A tyrosine on a loop, the only one in a site rich in arginines, acidic residues and histidines, marks the surface of interest on a Nudix hydrolase domain-containing protein from Halobacteria. Its partner here is a helical minibinder of 88 residues. Nothing was measured at the bench: every structure and outcome is a computed prediction.

Target: MTSVDDLWYLSDGACQTAEQTYHDLRNRYTDFVEFMRHRNVPRNRFRDVATVAQNHGAPYGAHTLAYRSTGELLLVRHEGVDMWVLPGGEIDEGESLQEAALRELGEESGIEATIEGLGMLGRIEFYCDGNMAWGVLPVYEARAETVDIAVDDPDHEISEARWFDELPADTRDREEILEWRGQRFGGA

Starting binder: DDDDDEDRRRRRRILSNRRRARAFFYYLSLMYGDPENPFWVRGRRLLDEERFDELLELIEEHYSDEELEERFEDFIDYAYNSRKYRRR

Predicted starting complex, target first:
């Protein structure tokens, strides 16, 4: 039994789940912004990401485009990467992608919201030694039900959450988010 | 010389503050680390001693610029999933 044999089995399983997850999302939602990433990774990282993708299709978790009636968008400041990012995170055992997205939004910002659709959908491809696996990065549209922010992160990875009308230059995925906002709100 | 300027910007971005350098190296250790490999032992010591210039040199000797960029992009996507990177 070699690790090369393990990689193609993991690749096949991960791709099957990713395809089903992507198909289900496309059947349920329309008019979302799509984007793609690909990267080469070493064997251990490939095993980790392929295993997560095989479990639920979203190796980077699920996220939200949480907006308020003013049109402002919620971003959180991640001190580890030194950027503004969309709220989100890993899928816990037994959670749907939507449930994870809302849970993470609440944990990182204190905001309660209602999912209204899918705003963006990423496809992330991973390559190792001639093997490929992929997963999705779903980003749900969420209308804020509350507006008062409360960040409770004692380890300080998320140092701040804030409503933005104009997105900071150091916003992760800024171009995709702006494309979504233009489609959703007519060029705003 | 645009290539030299971009390389300097990339290094500054990775090590622009202590938390980012610590978080990125911890991420690399978690995902790719081998506690028996001297690279990871030396890297951890340099980070703990706040010897960031030497840590950058060590990382740059270990990875090509392209590999480092790929690792950093994966780190960004992984890190903003709310996963906490704990300090010692």
């Amino acid at each position: 039994m070699t690790s090369v044999d393990d990689l193609w089995y993991l690749s096949d399983g991960a791709c099957q789940t990713a395809e089903q997850t992507y198909h289900d999302l496309r059947n349920r939602y329309t008019d979302f912004v799509e984007f793609m990433r690909h990267r080469n990774v070493p064997r251990n990282r490939f095993r980790d990401v392929a295993t997560v993708a095989q479990n639920h299709g979203a190796p980077y978790g699920a996220h939200t485009l949480a907006y308020r009636s003013t049109g402002e968008l919620l971003l959180v400041r991640h001190e580890g990467v030194d950027m503004w990012v969309l709220p989100g995170g890993e899928i816990d055992e037994g959670e749907s992608l939507q449930e994870a997205a809302l849970r993470e939004l609440g944990e990182e910002s204190g905001i309660e919201a209602t999912i209204e659709g899918l705003g963006m959908l990423g496809r992330i491809e991973f390559y190792c030694d001639g093997n490929m696996a992929w997963g999705v990065l779903p980003v749900y549209e969420a209308r804020a039900e509350t507006v008062d922010i409360a960040v409770d992160d004692p380890d300080h990875e998320i140092s701040e959450a804030r409503w933005f009308d104009e997105l900071p230059a150091d916003t992760r995925d800024r171009e995709e988010i702006l494309e979504w906002r233009g489609q959703r709100f007519g060029g705003a | 010389d645009d290539d030299d300027d971009e390389d300097r910007r990339r290094r500054r971005r990775i090590l622009s503050n202590r938390r980012r350098a610590r978080a990125f190296f911890y991420y690399l250790s978690l995902m790719y680390g081998d506690p028996e490999n001297p690279f990871w032992v030396r890297g951890r010591r340099l980070l703990d001693e706040e010897r960031f210039d030497e840590l950058l040199e060590l990382i740059e000797e270990h990875y090509s610029d392209e590999e480092l960029e790929e690792r950093f992009e994966d780190f960004i996507d992984y890190a903003y999933n709310s996963r906490k990177y704990r300090r010692r």

Swaps are always in the binder, and the partners they touch are always the target's. The starting binder serves as the current lead until it is displaced.

The first design is Met31Trp/Glu73Tyr. Met31 rests against target Arg45, and Glu73 forms a salt bridge with Arg172. I'd call the pair neutral for predicted binding. The binder shifts, with the tryptophan spreading over Asn44, Arg45 and Asp48 and the tyrosine meeting Arg39. Added surface may offset the lost charge pair.

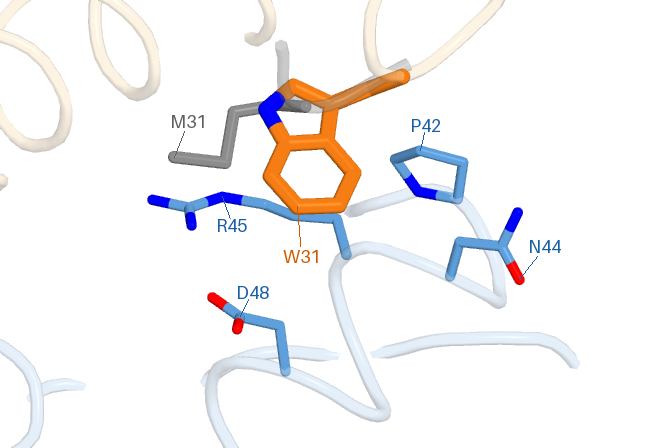
Met31Trp, old side chain gray and new orange, with target Pro42, Asn44, Arg45 and Asp48 in blue. In every panel, a dashed line is a polar contact in that particular model; the text goes by what most predictions agree on, which may be fewer bonds.

Arg83Pro removes a salt bridge to target Glu90. With this swap, the binder is expected to bind about equally well. Proline still lies against Glu90, suggesting that the charge is dispensable.

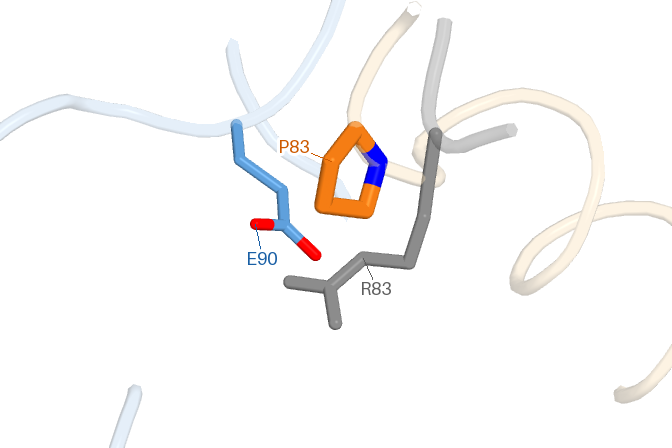
Arg83Pro beside target Glu90.

Lys84Arg alters a residue that pairs with target Asp153 and leans on Asp155. Against the current lead, predicted affinity stays near baseline. The arginine finds no lasting partner, so the lysine's contacts probably contribute little.

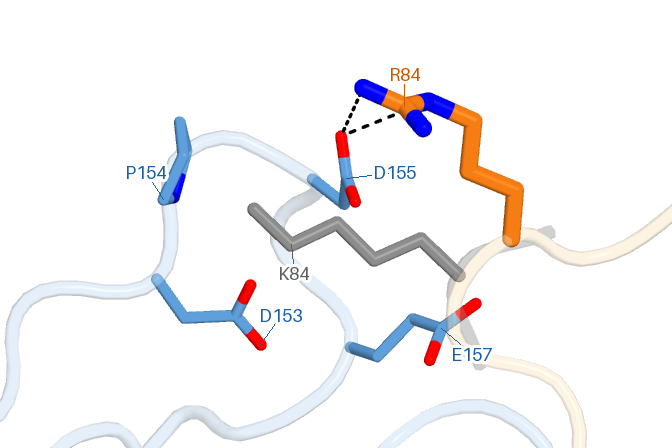
Lys84Arg near target Asp153, Asp155 and Glu157.

Glu73Asp/Asp74Gln/Tyr78Arg edits the fifth helix. Glu73 pairs with target Arg172, Asp74 bridges Arg39 and Arg45 and hydrogen-bonds to Tyr60, and Tyr78 lies on Arg45. I'd call this a predicted loser. The binder can no longer be placed reliably. Removing an acid and adding an arginine plausibly suits this basic patch poorly, though no single swap can be blamed.

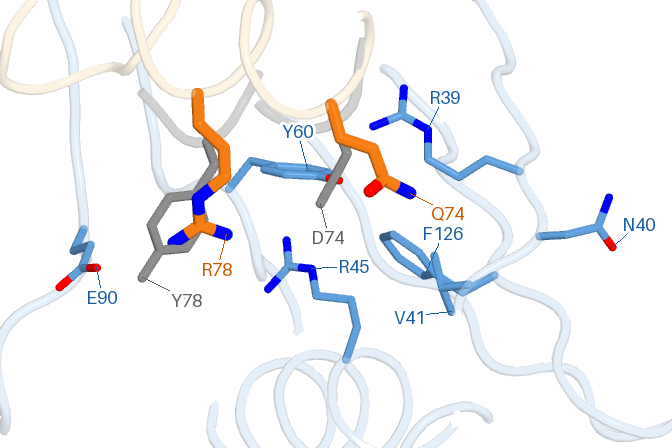
Asp74Gln and Tyr78Arg, overlaid on the earlier pose, with target Arg39, Arg45 and Tyr60.

Glu70Arg/Asp74Trp/Phe75Tyr replaces the same aspartate, a glutamate hydrogen-bonded to target Asn40, and a phenylalanine on Gly80 and Val81. If these swaps are made, the binder is predicted to bind worse. Its position is too uncertain to assign contacts, but two acids have again been changed near the target's arginines, this time both losing their negative charge.

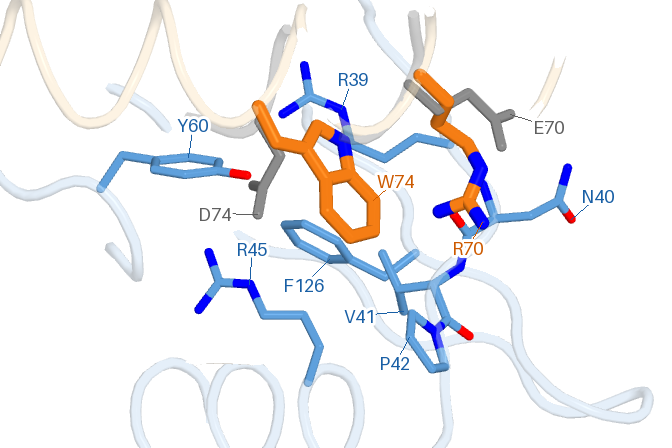
Asp74Trp and Glu70Arg, overlaid on the earlier pose, with target Arg39, Asn40 and Arg45.

Glu70His/Glu73Leu/Lys84Arg changes the partners of target Asn40, Arg172 and Asp153. Modelled affinity remains about level with the current lead. In a shifted pose, histidine touches Asn40, leucine touches Arg39, and arginine has no stable contact. Binder Asp74 loses Arg39 but keeps Arg45. Both glutamates thus seem replaceable, which casts suspicion on the Asp74 swaps in the previous two designs.

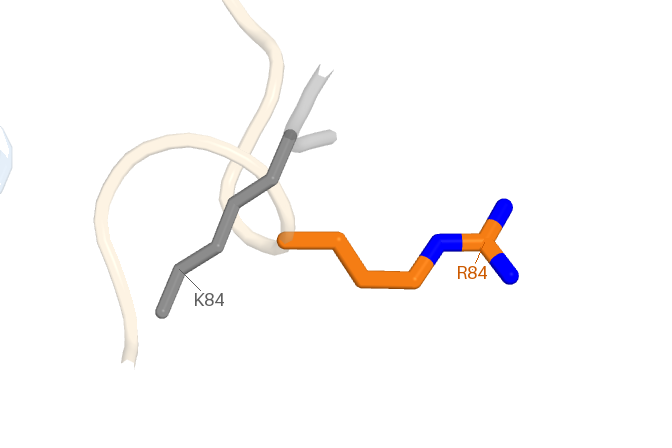
Lys84Arg, with the old binder overlaid on the new pose.

Arg83Tyr/Lys84Asp gives up the salt bridges to target Glu90 and Asp153. I'd call it neutral in the prediction. Tyrosine only grazes Glu157 and aspartate engages nothing steadily, further evidence that these positions need no positive charge.

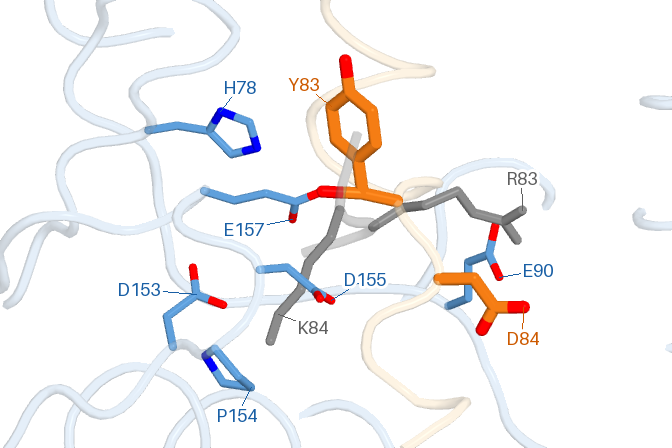
Arg83Tyr/Lys84Asp near target Glu90, Asp153 and Glu157.

Asn17Glu/Asp74Tyr changes a loop residue that brushes target Asp82, along with the aspartate between Arg39 and Arg45. So edited, the binder is expected to bind worse. No dependable pose emerges. Since Asn17 contributes so little contact, replacing Asp74 is the likelier cause.

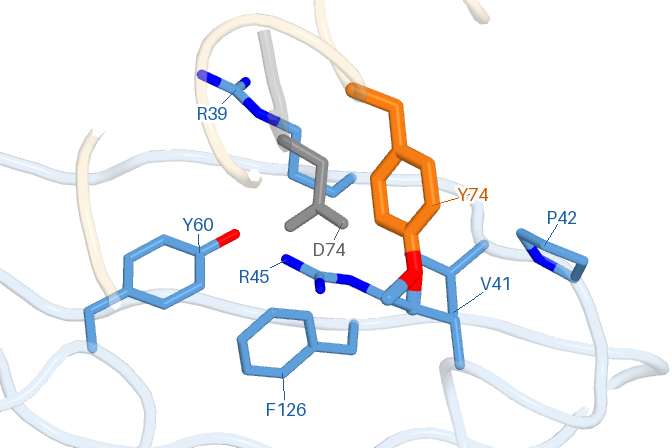
Asp74Tyr with target Arg39, Arg45 and Tyr60.

Tyr85Leu replaces a residue with no settled target partner. Computed affinity holds near baseline. Leucine just reaches Glu157, as might be expected of a peripheral position.

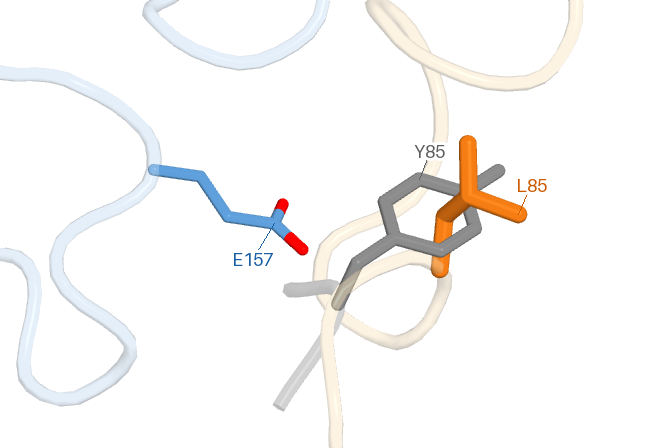
Tyr85Leu near target Glu157.

Ala23Leu/Tyr78Phe alters residues resting on target Gly80 and Arg45, respectively. I'd call this design neutral for modelled binding. Leucine loses the glycine contact, while phenylalanine stays on Arg45, suggesting that the ring serves without its hydroxyl.

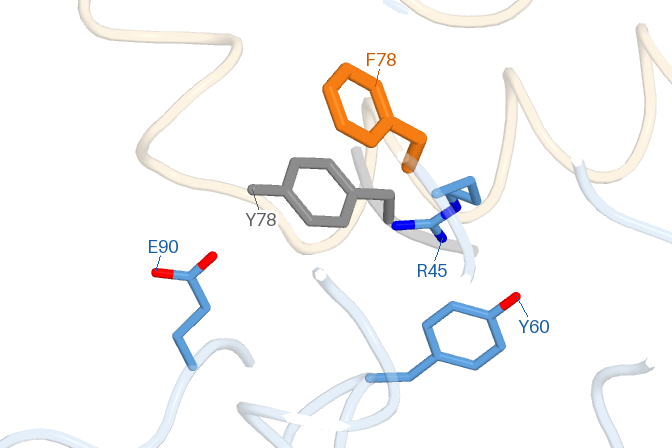
Tyr78Phe with target Arg45, Tyr60 and Glu90.

Ala79Leu/Tyr85Phe changes an alanine whose backbone hydrogen-bonds to target His78, plus the unengaged tyrosine. The binder is predicted to bind about as well as before. Leucine settles on Gly80 and Val81, and phenylalanine skims Asp155. The new packing may merely compensate for the hydrogen bond, which disappears.

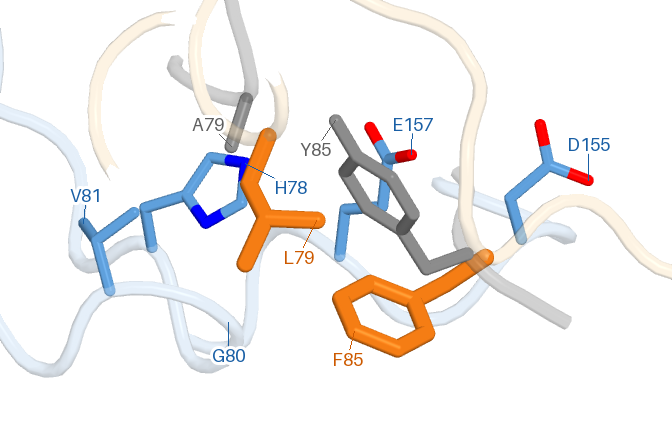
Ala79Leu/Tyr85Phe with target His78, Gly80, Val81 and Asp155.

In Arg19Glu/Asp77Leu/Ser82Phe, the outgoing arginine contacts target Glu79 and the His156 backbone, and the serine has no regular partner. Asp77 lies on Tyr60 and pairs with Arg37, Arg39 and Arg172. Relative to the current lead, the swaps lower predicted affinity. The placement becomes uncertain; leucine would presumably leave that arginine cluster short of a countercharge.

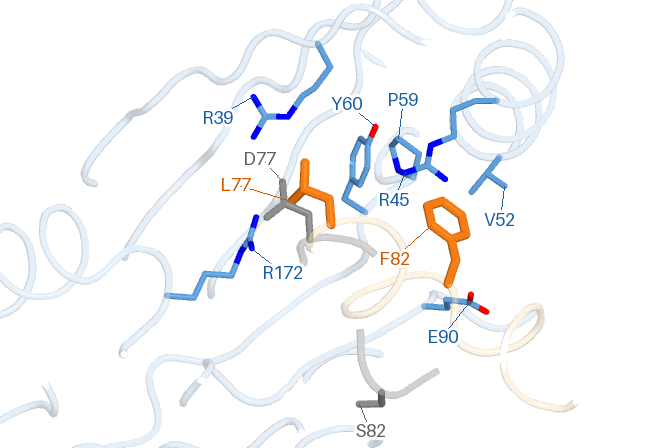
Asp77Leu and Ser82Phe with target Arg39, Tyr60, Glu90 and Arg172.

Arg19Trp/Asp77Arg/Tyr80Trp revisits two of those positions and enlarges a tyrosine lying against target His63, Val85 and Arg172. I'd call it a loser for computed binding. Again there is no trustworthy pose. An arginine among arginines should be repelled, although both designs lacking Asp77 also lack Arg19, so their roles remain entangled.

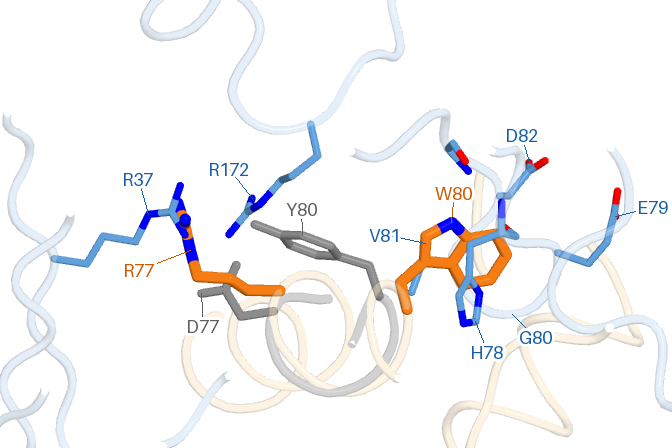
Tyr80Trp and Asp77Arg, overlaid on the earlier pose, with target Arg37, His78, Val81 and Arg172.

Tyr80Leu/Arg86Lys replaces that same tyrosine and an arginine with no persistent contact. With both swaps, the binder is predicted to bind far better, and this design becomes the current lead. The pose shifts: leucine nestles against target His78 and Val85, while lysine forms salt bridges with Glu104 and Glu108. A smaller nonpolar side chain may seat the helix better, but the credit cannot be divided between the swaps.

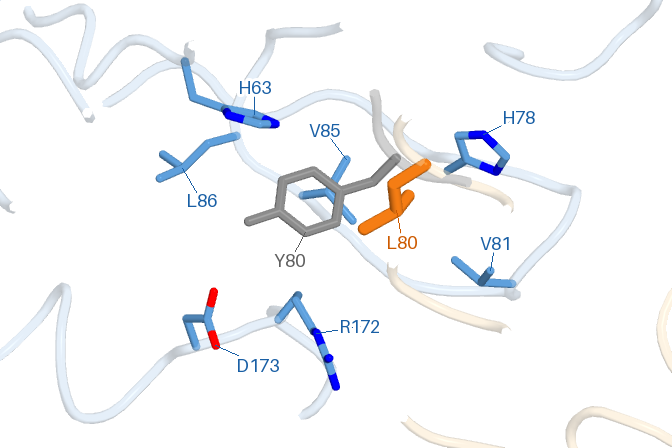
Tyr80Leu with target His63, His78, Val85 and Arg172.

On that background comes Arg20Asn/Leu80Ile/Arg87Asn. Arg20 holds the target loop from Glu79 to Asp82 through a backbone hydrogen bond, packing and a salt bridge; Leu80 touches His78 and Val85; Arg87 is unengaged. Predicted affinity falls below the new baseline. Asn20 scarcely reaches the loop, isoleucine keeps Val85 but loses His78, and Asn87 remains free. Either loss of contact could account for the decline.

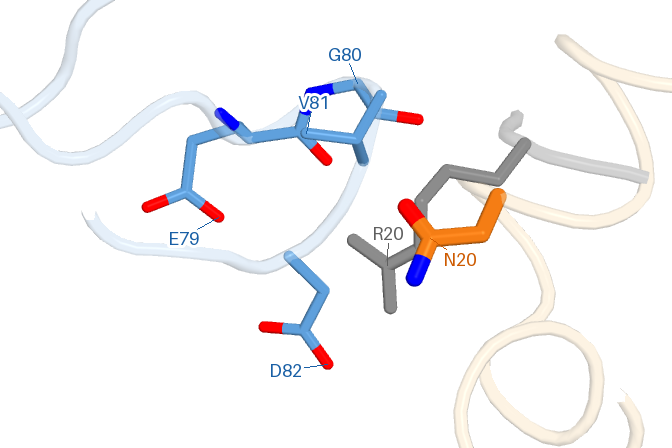
Arg20Asn beside target Glu79, Gly80, Val81 and Asp82.

Asn81Tyr changes a residue that sits against target Tyr60. I'd call this swap a predicted winner, and it joins the current lead. The ring contacts both Tyr60 and His63, probably filling space that the amide cannot. Nearby, binder Asp77 gains a hydrogen bond to Tyr60, Leu80 reaches target Val81, and Glu73 takes over the Arg39 salt bridge from Asp74.

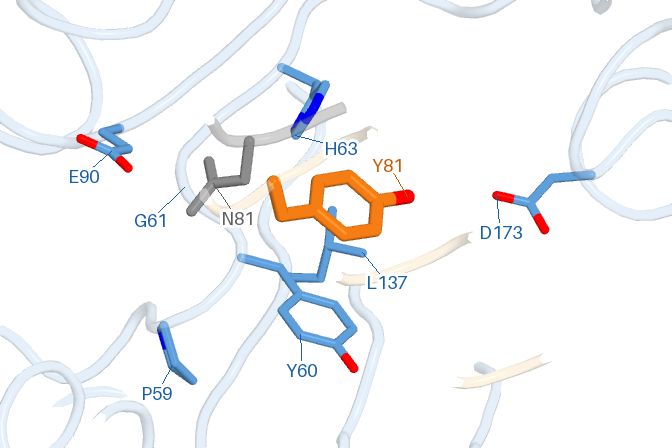
Asn81Tyr with target Tyr60 and His63.

Ala79Val/Arg83Pro/Lys84Glu alters residues that now make modest contacts: Ala79 grazes target His78 and Val81, Arg83 rests on Glu90, and Lys84 brushes Asp48. If these swaps are made, the binder is expected to bind better, and all three are carried forward. Valine covers Gly80 and Val81, proline retains Glu90, and glutamate lies against Asp48 despite their like charges. Snugger packing or a stiffer start to the sixth helix may help, but the contacts do not settle the cause: Arg83Pro alone, and a design with leucine at 79, made no clear difference earlier.

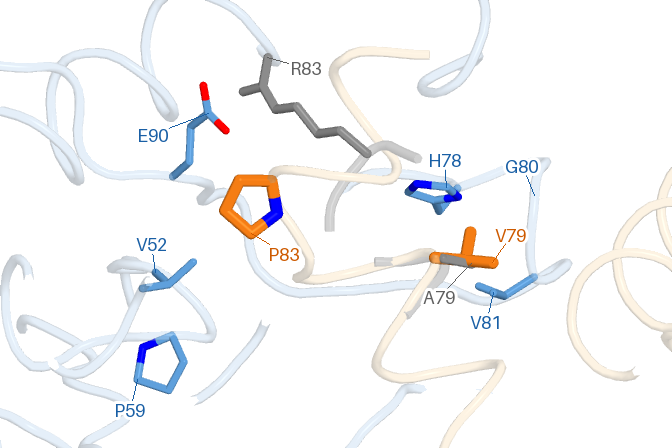
Arg83Pro and Ala79Val, with the old binder overlaid on the new pose, near target Gly80, Val81 and Glu90.

Glu73Tyr/Leu80Ile replaces a glutamate now bridging target Arg39 and Arg172, and a leucine surrounded by His78, Val81, Val85 and Arg172. Against the current lead, modelled affinity drops sharply. Tyrosine touches Arg172 but makes neither salt bridge, and isoleucine again misses His78. Its branch near the backbone may fit poorly, and Glu73, replaceable in the starting binder, may matter more in this pose.

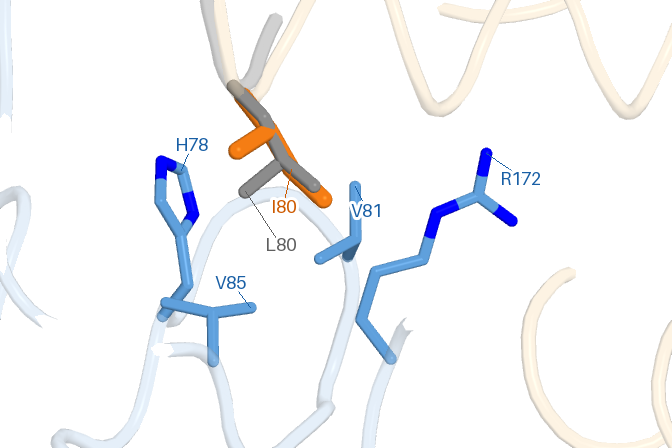
Leu80Ile with target His78, Val81, Val85 and Arg172.

The best design overall carries Ala79Val/Tyr80Leu/Asn81Tyr/Arg83Pro/Lys84Glu/Arg86Lys. It is predicted to bind far better than the starting binder, with a confidently modelled interface.

Final binder: DDDDDEDRRRRRRILSNRRRARAFFYYLSLMYGDPENPFWVRGRRLLDEERFDELLELIEEHYSDEELEERFEDFIDYVLYSPEYKRR

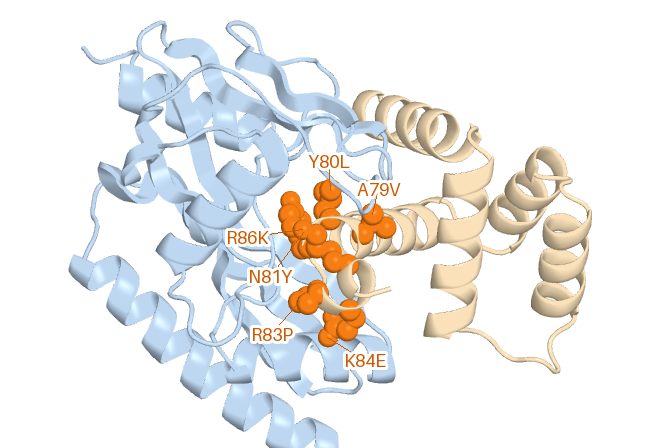
The final complex, target pale blue and binder pale orange, with side chains that differ from the start as orange spheres.

The predictions favor a binder whose fifth helix presents acids to the target's arginines and nonpolar side chains to the neighboring surface. Binder Asp74 meets target Arg45, while Glu73 and Asp77 meet Arg39 and Arg172. The preferred packing places valine at 79 against target Gly80 and Val81, leucine at 80 against His78 and Val85, and tyrosine at 81 against Tyr60 and His63, the last being the only gain traced to a single swap. From the second helix, the long, positive Arg20 reaches the target loop bearing Asp82.

Binder positions 83 to 85 tolerate varied chemistry. Lysine at 86 accompanies the largest predicted gain, though its salt bridges do not persist in the final model. The changes to avoid, each tested only alongside other swaps, are removing the acid at 74 or 77, shortening Arg20, putting isoleucine at 80, and giving up Glu73 once it bridges both arginines.